Antibody substitutions against a Megasphaera glycosyltransferase

The target is a glycosyltransferase family 2 protein from Megasphaera: MNSIELSVITPAYNAGKTIGCCLDSLLQSVQQAPVESICVDDGSKDDTWDILQSYSKKYDCLRVFHKENGGVGSARSLGLSQANGNYVA

The starting antibody Fv, numbered sequentially along each chain: VH: QVQLQQPGAELVRPGASVKLSCKASGYTFTNSFMNWFKQRPDQGLEWIGRIYITIDYIHYNQKFKDKAILTVDRSSSTAYMQLSSLTSEDSAVYYCTRIDPSSDTAGAFDYWGQGTSVTVSS VL: DVVMTQTPLSLPVSLGDQASISCRSSQTLLDSDGNNQLHWYLQKPGQSPKLLIYKASNRFSGVPDRFSGSGSGTDFTLKISRVEAEDLGVYFCSQNLGEEATFGGGTKLEIK

Folding the sequences together gives this model.
Amino acid sequence: MNSIELSVITPAYNAGKTIGCCLDSLLQSVQQAPVESICVDDGSKDDTWDILQSYSKKYDCLRVFHKENGGVGSARSLGLSQANGNYVA
Amino acid sequence: QVQLQQPGAELVRPGASVKLSCKASGYTFTNSFMNWFKQRPDQGLEWIGRIYITIDYIHYNQKFKDKAILTVDRSSSTAYMQLSSLTSEDSAVYYCTRIDPSSDTAGAFDYWGQGTSVTVSS
Amino acid sequence: DVVMTQTPLSLPVSLGDQASISCRSSQTLLDSDGNNQLHWYLQKPGQSPKLLIYKASNRFSGVPDRFSGSGSGTDFTLKISRVEAEDLGVYFCSQNLGEEATFGGGTKLEIK
Repeated sequence: MNSIELSVITPAYNAGKTIGCCLDSLLQSVQQAPVESICVDDGSKDDTWDILQSYSKKYDCLRVFHKENGGVGSARSLGLSQANGNYVA
Repeated sequence: QVQLQQPGAELVRPGASVKLSCKASGYTFTNSFMNWFKQRPDQGLEWIGRIYITIDYIHYNQKFKDKAILTVDRSSSTAYMQLSSLTSEDSAVYYCTRIDPSSDTAGAFDYWGQGTSVTVSS
Repeated sequence: DVVMTQTPLSLPVSLGDQASISCRSSQTLLDSDGNNQLHWYLQKPGQSPKLLIYKASNRFSGVPDRFSGSGSGTDFTLKISRVEAEDLGVYFCSQNLGEEATFGGGTKLEIK
């Protein structure tokens, strides 16, 4: 346990037109920090999951997951279970 | 200030291909979606597809997946749509239009090109 | 596919009249953030469409306050309080909530 201090957890649902702007801002600000970003697609019906997968191929600090729709709390719980950081936000 | 410039007309032969251009200015090209529409006389607007330029993510309307290819040239801030195997059914006005994902208008098409009229004739 | 149905197809008016255009979607356009993802456009003769109203009720930059939008879920209305000559053309409603964008068939606003 050495390199990741913070895990940032972002749930997403039907956010295909907006999630990219959010990720661009976040990933630029943490690219040289001991931070991992975790995004959980909560069973979106639009292209949210496809966009998240495209981002994960470009950014090693981003890990993405997807599940059947269960609400923001269930998406956050999945993100927490995958977090490797010493702290979580 | 946001502008999307399209050539006014293209005359092409059946069976050929055409590459339509859409040159963007007045905003950060790479932080946007570019969308393409087809409009025939007496018909509504048909969505062809979109490209999220930041990551080259493309989604096509199933109807157009074998007809249209979307690309971009980031150095010239230009989006392209290539239409292949042209028939008279492809004669239409084709529009480019953008979505700004950081704007309150995200989801809407806030600025449009003036359209390119494509005529397919022998 | 989300089907967008506009009424009327043609709307003859006199200048200064109030105009009202209806749009119905085959599925709810209310997203999980509480926004109605229904947008209105005007296409004047020989021109490209231009955004008028986004998210059911918000006027886009430069759009006069005589334009107003209302509605929720599946039923939406665009109103023009006093029609001017520059308002003539075809009005479209649209959605872009899912994977594919769809437009209504249009309402032609024209002089009696």

All structures and binding outcomes here are computed predictions, with no experiment behind them.

1. The starting design, our first reference, receives leucine in place of heavy Phe33, asparagine in place of heavy Arg50 and alanine in place of heavy Gly107. Phe33 rests against target Lys17 and Ile51, Arg50 forms a salt bridge with target Asp47 near Lys17, and Gly107 grazes Lys17. Predicted binding is sharply reduced. No reliable pose emerges, but losing both an aromatic ring and a charge pair is a plausible cause.

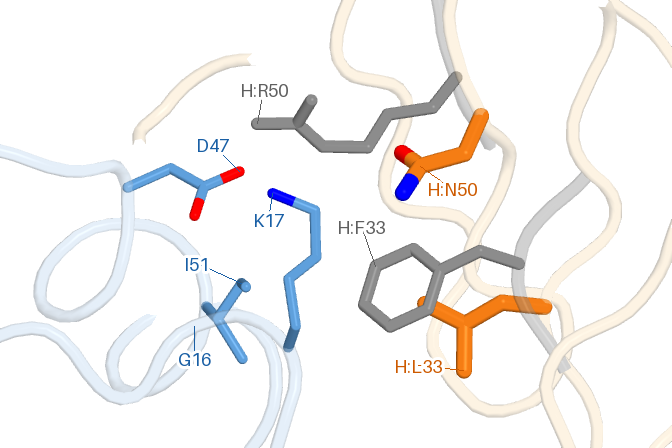
Heavy Phe33 to leucine and Arg50 to asparagine, with old side chains gray, new ones orange, and target Gly16, Lys17, Asp47 and Ile51 blue. Only one of the repeated predictions is pictured each time, with dashes for its possible hydrogen bonds; the discussion ignores those that don't recur across predictions.

2. Glycine goes in place of heavy Ile55, which contacts target Tyr55 and Lys58, and proline in place of heavy Tyr57, which hydrogen-bonds to target Asp47 and lies against Asp50 and Ile51. The calculation strongly disfavors the pair. The antibody cannot be placed confidently; both substitutions remove packing surface and may distort the CDR-H2 loop.

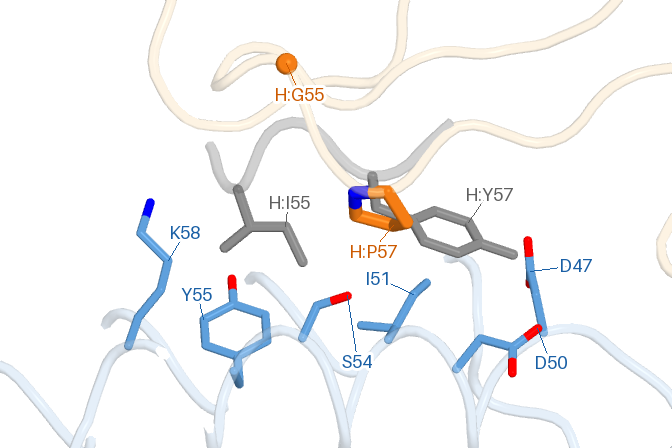
Heavy Ile55 to glycine and Tyr57 to proline, overlaid on the earlier pose beside target Asp47, Ile51, Tyr55 and Lys58.

3. The heavy chain takes histidine in place of Tyr52 and isoleucine in place of Ser102. The tyrosine touches target Gly20 and hydrogen-bonds to target Tyr55, while the serine meets target Cys21. The modelled interaction gets weaker. Ile102 still reaches Cys21, but His52 keeps only the packing against Tyr55, and heavy Tyr57 loses its bond to target Asp47. The smaller ring may fit less snugly.

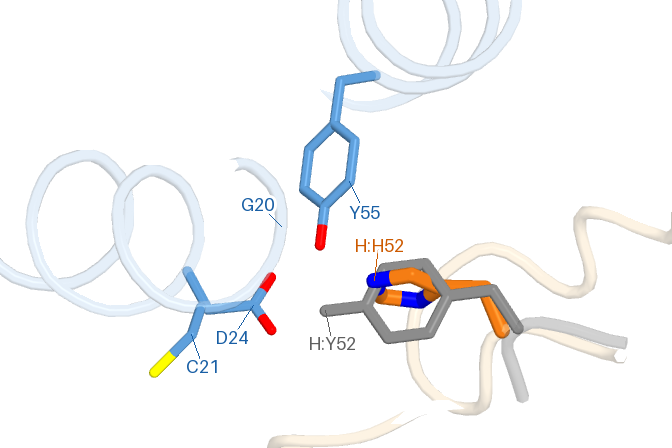
Heavy Tyr52 to histidine, near target Gly20, Cys21, Asp24 and Tyr55.

4. Serine in place of heavy Thr54 comes with valine in place of heavy Ile55. Thr54 only skims target Asp24, Tyr55 and Lys58, while Ile55 leans on Tyr55 and Lys58. Predicted binding is improved, and this becomes the reference. Heavy Ser54 hydrogen-bonds to Asp24 and makes a backbone hydrogen bond with Lys58, while Val55 sits against target Ser54 and Tyr55. Slightly smaller side chains probably let the loop settle against the helices.

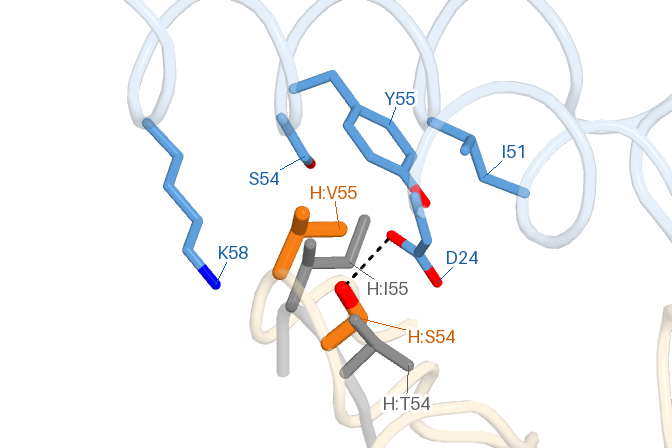
Heavy Thr54 to serine and Ile55 to valine, near target Asp24, Ser54, Tyr55 and Lys58.

5. Next come arginine in place of heavy Asn31, which brushes target Asp24, and tryptophan in place of heavy Ser102, which touches target Cys21. The combination is predicted to destabilize the complex. Arg31 finds no salt bridge with Asp24. Trp102 keeps the Cys21 contact, but heavy Pro101 loses its own, suggesting that the large ring displaces its neighbour.

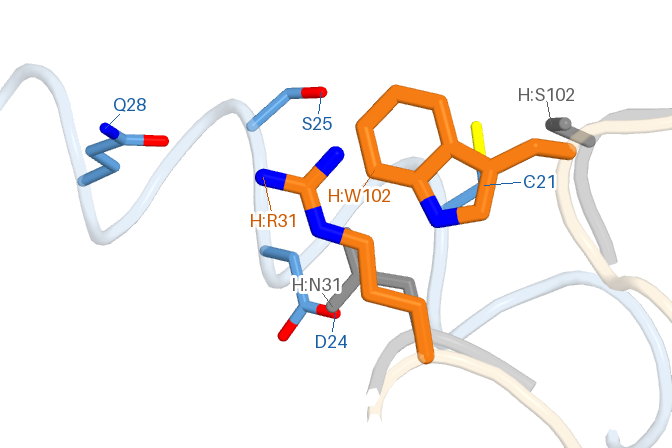
Heavy Asn31 to arginine and Ser102 to tryptophan, near target Cys21, Asp24, Ser25 and Gln28.

6. This round puts phenylalanine in place of heavy Ser102, histidine in place of light Asn96 and alanine in place of light Gly98. Ser102 contacts target Cys21, and both light residues make backbone hydrogen bonds with target Lys17. By the model, the variant is much less likely to bind. Without a dependable pose, crowding at Cys21 and a reshaped CDR-L3 backbone are only guesses.

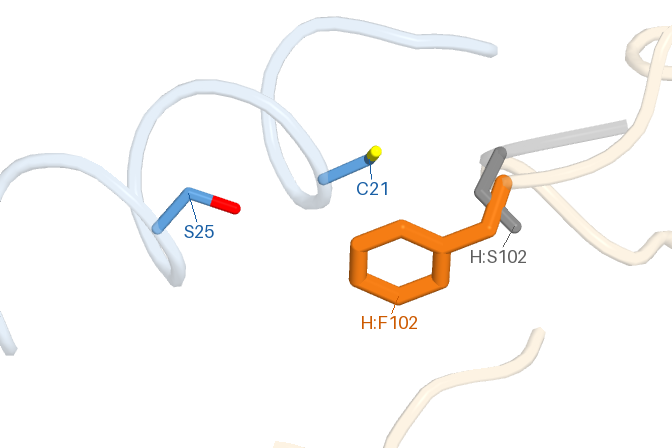
Heavy Ser102 to phenylalanine, near target Cys21 and Ser25.

7. Valine goes in place of heavy Ala106, which grazes target Lys17 and Thr18, and tryptophan in place of light Leu97, which grazes target Lys17 and Asp46. Predicted binding is reduced. Val106 makes fuller contact with Lys17 and Thr18, but Trp97 stays peripheral. Heavy Ser102 loses target Cys21 and light Ser32 loses target Tyr13, so the added bulk may shift nearby loops.

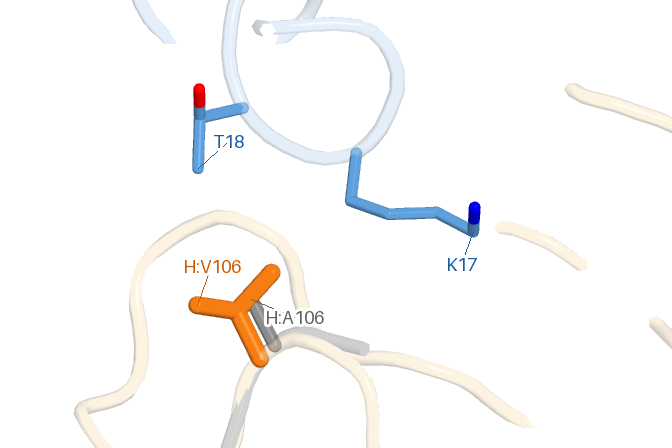
Heavy Ala106 to valine, near target Lys17 and Thr18.

8. CDR-H3 receives leucine in place of heavy Ile99, which hardly reaches target Lys17, and glycine in place of heavy Pro101, which rests on target Thr18 and Cys21. The modelled interaction gets stronger, and both substitutions join the reference. Leu99 now lies against Lys17, while Gly101 makes little contact. Heavy Asn31 and Tyr52 gain hydrogen bonds to target Asp24 and the Gly20 backbone, respectively. Removing the rigid proline may let the surrounding residues seat better.

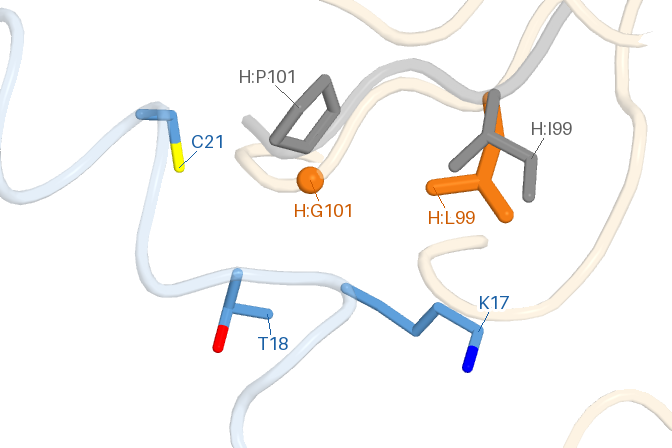
Heavy Ile99 to leucine and Pro101 to glycine, near target Lys17, Thr18 and Cys21.

9. Lysine goes in place of heavy Arg50, leucine in place of heavy Tyr52 and tyrosine in place of light Glu99. Arg50 pairs with target Asp47, Tyr52 hydrogen-bonds to target Asp24 and the Gly20 and Cys21 backbone, and Glu99 touches target Asp46 near the likewise negative Asp50. The calculation favors this set, making it the reference. Lys50 keeps the salt bridge, Leu52 meets target Ile51 and Tyr55, and Tyr99 covers Asp46 and Asp47 while hydrogen-bonding to Asp50. Hydrophobic packing and relief of repulsion probably outweigh the lost bonds.

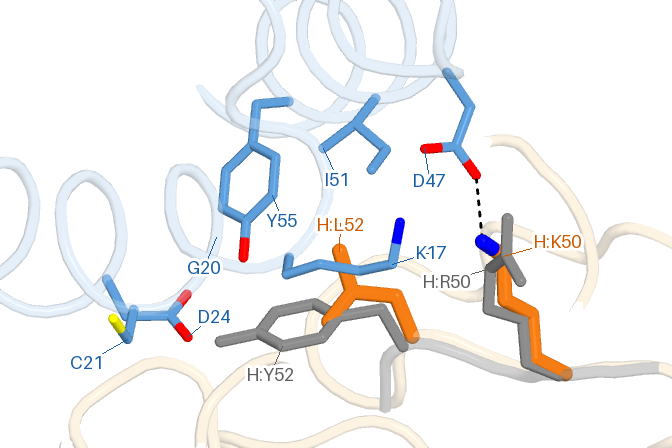
Heavy Arg50 to lysine and Tyr52 to leucine, near target Lys17, Asp24, Asp47, Ile51 and Tyr55.

10. Serine in place of heavy Gly101 accompanies leucine in place of light Asn96. The glycine skims target Lys17, Thr18 and Cys21, while the asparagine holds Lys17 through packing and a backbone hydrogen bond. Predicted binding is reduced. Ser101 bonds to the Lys17 backbone and touches Cys21, but Leu96 keeps only the packing, and heavy Phe33 and Leu99 lose Lys17. The fit around that lysine seems disturbed.

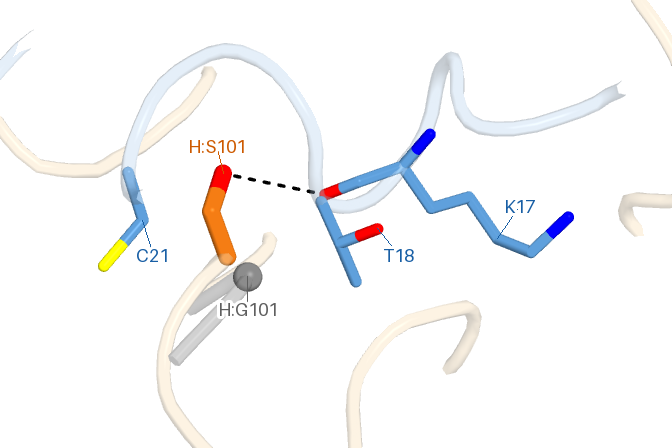
Heavy Gly101 to serine, near target Lys17, Thr18 and Cys21.

11. Glutamine goes in place of heavy Ser54, which bonds with target Asp24 and Lys58, and tyrosine in place of light Gly98, which has a backbone bond with target Lys17. The calculation disfavors the pair. The backbone bonds survive, and Gln54 trades its Asp24 hydrogen bond for one to target Tyr59. Light Tyr99 also loses its bond to target Asp50, so the new contacts may not repay those lost at the aspartates.

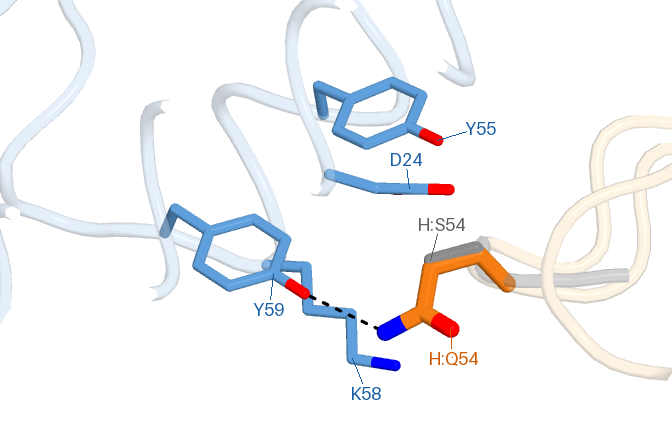
Heavy Ser54 to glutamine, near target Asp24, Tyr55, Lys58 and Tyr59.

12. The heavy chain takes glutamate in place of Ser54, the partner of target Asp24 and Lys58, and glutamine in place of Gly107, which brushes target Lys17. Predicted binding is essentially unchanged, so the reference stays. Glu54 gains a salt bridge with Lys58 and a hydrogen bond to target Tyr59, and Gln107 rests on Lys17. Repulsion between Glu54 and Asp24 may cancel these gains.

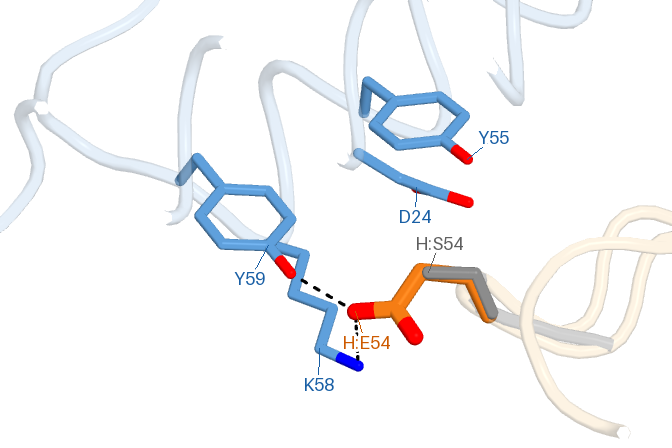
Heavy Ser54 to glutamate, near target Asp24, Tyr55, Lys58 and Tyr59.

13. Here the heavy chain gets tyrosine in place of both Phe33 and Leu52, plus proline in place of Gly101. Phe33 contacts target Lys17 and Ile51, Leu52 contacts target Ile51 and Tyr55, and Gly101 touches little. The modelled interaction gets weaker. Tyr33 bonds to the target Gly16 backbone, Tyr52 bonds to target Asp24, and Pro101 regains target Thr18 and Cys21. Neither new tyrosine covers Ile51, a likely cost.

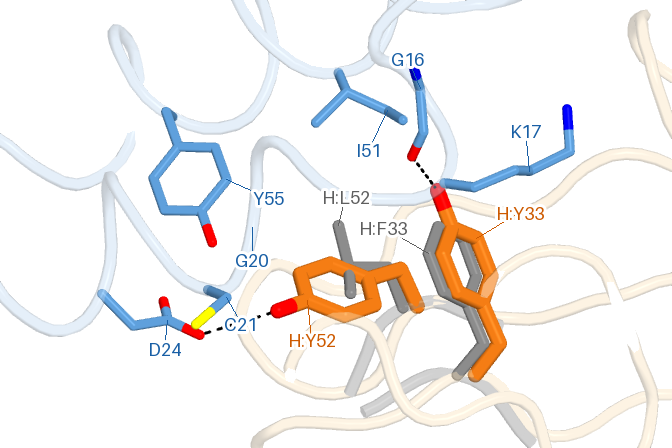
Heavy Phe33 and Leu52 to tyrosine, near target Gly16, Lys17, Asp24, Ile51 and Tyr55.

14. Asparagine goes in place of heavy Gly101, threonine in place of light Ser32 and glutamate in place of light Tyr99. Gly101 skims target Lys17, Thr18 and Cys21, Ser32 touches target Tyr13, and Tyr99 engages target Asp46, Asp47 and Asp50. The set is predicted to destabilize the complex. Asn101 and Thr32 make only glancing contact, while Glu99 brings negative charge beside Asp47, where it is probably repelled.

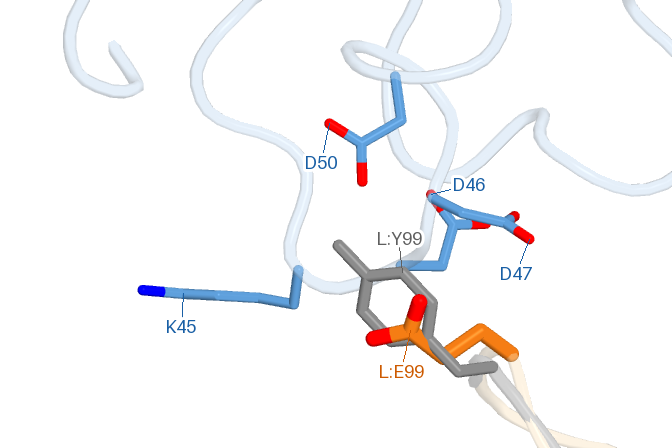
Light Tyr99 to glutamate, near target Lys45, Asp46, Asp47 and Asp50.

15. Tryptophan in place of heavy Val55 comes with lysine in place of light Tyr99. The valine sits against target Ser54, Tyr55 and Lys58, and the tyrosine against the target's aspartate cluster. Predicted binding is greatly reduced. Trp55 hydrogen-bonds to target Tyr55 and Lys99 forms a salt bridge with target Asp50, yet heavy Phe33 loses target Ile51 and heavy Ser54 loses its Lys58 bond. The bulky indole may lever the heavy chain out of position.

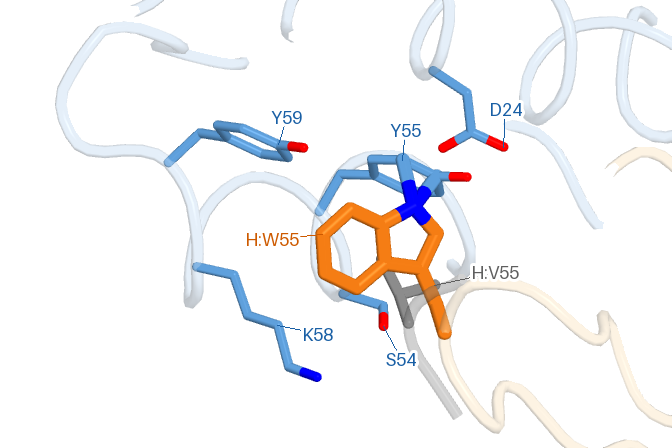
Heavy Val55 to tryptophan, near target Ser54, Tyr55, Lys58 and Tyr59.

16. Asparagine goes in place of heavy Tyr57, which spans target Asp47, Asp50 and Ile51, and histidine in place of light Leu97, which now has a backbone bond with target Lys17. By the model, binding becomes less likely. Asn57 keeps Ile51 and bonds to target Ser54 but gives up both aspartates. Light His97 and Gly98 no longer bond with Lys17, so either substitution could be responsible.

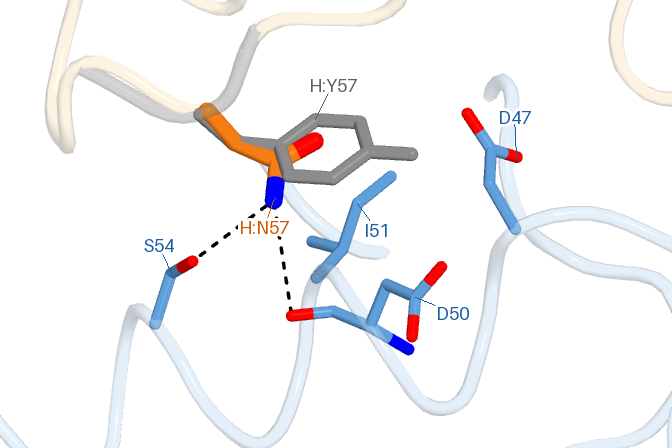
Heavy Tyr57 to asparagine, near target Asp47, Asp50, Ile51 and Ser54.

17. Tryptophan goes in place of heavy Ser102, beside target Cys21, and lysine in place of light Tyr99, which covers target Asp46 and Asp47 and bonds to Asp50. The calculation disfavors the variant. Trp102 reaches target Cys21 and Ser25, and Lys99 forms a salt bridge with Asp50. These contacts look useful and do not explain the decline.

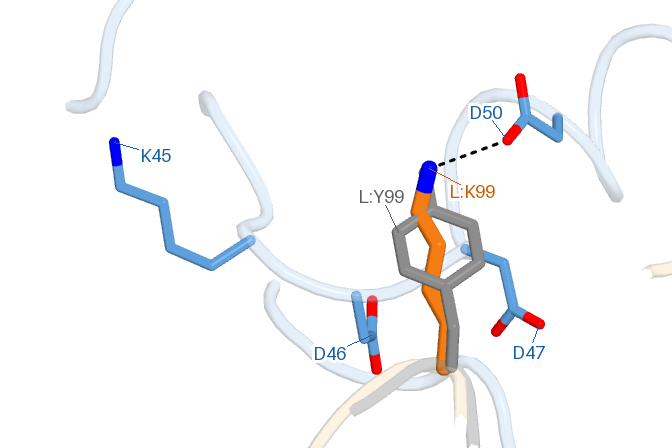
Light Tyr99 to lysine, near target Lys45, Asp46, Asp47 and Asp50.

The best design is the reference from round 9, with predicted binding greatly improved over the start. It carries heavy Lys50, Leu52, Ser54, Val55, Leu99 and Gly101, plus light Tyr99, and its interface is modelled with confidence.

Its sequence: VH: QVQLQQPGAELVRPGASVKLSCKASGYTFTNSFMNWFKQRPDQGLEWIGKILISVDYIHYNQKFKDKAILTVDRSSSTAYMQLSSLTSEDSAVYYCTRLDGSSDTAGAFDYWGQGTSVTVSS VL: DVVMTQTPLSLPVSLGDQASISCRSSQTLLDSDGNNQLHWYLQKPGQSPKLLIYKASNRFSGVPDRFSGSGSGTDFTLKISRVEAEDLGVYFCSQNLGYEATFGGGTKLEIK

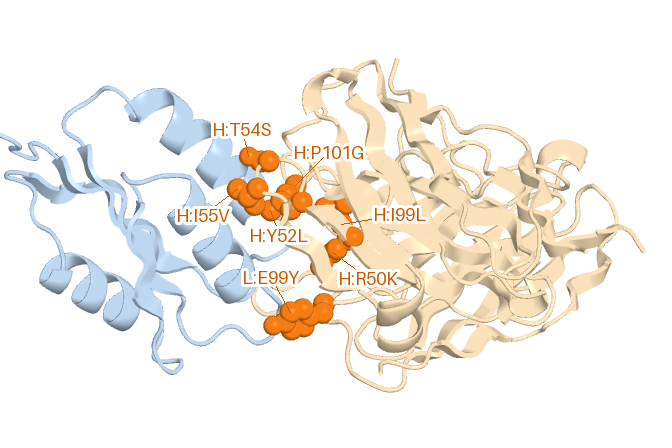
The final complex, with the target pale blue, the antibody pale orange and side chains that differ from the start as orange spheres.

What does this target want from a binder? Since substitutions always come in groups, preferences at single positions are inferences. The predictions favor hydrophobic cover over target Ile51 and Tyr55, supplied by aromatic heavy Phe33 and Tyr57 and modestly sized aliphatic heavy Leu52 and Val55. They also favor enclosing target Lys17, with heavy Phe33 and Leu99 alongside it and backbone hydrogen bonds from light residues 96 to 98.

At the target's acidic Asp46, Asp47 and Asp50, the model prefers a positive charge at heavy 50 and neutral, hydrogen-bonding tyrosines at heavy 57 and light 99. Small residues suit the stretch around target Cys21 and Asp24: glycine at heavy 101 and serine at heavy 54 and 102, although glutamate at heavy 54 appears tolerated.

The predictions disfavor designs with bulk at heavy 102, glycine or tryptophan at heavy 55, or either charge at light 99. An added salt bridge or hydrogen bond is no guarantee of better predicted binding, especially when it loosens the contacts around target Lys17 or Ile51.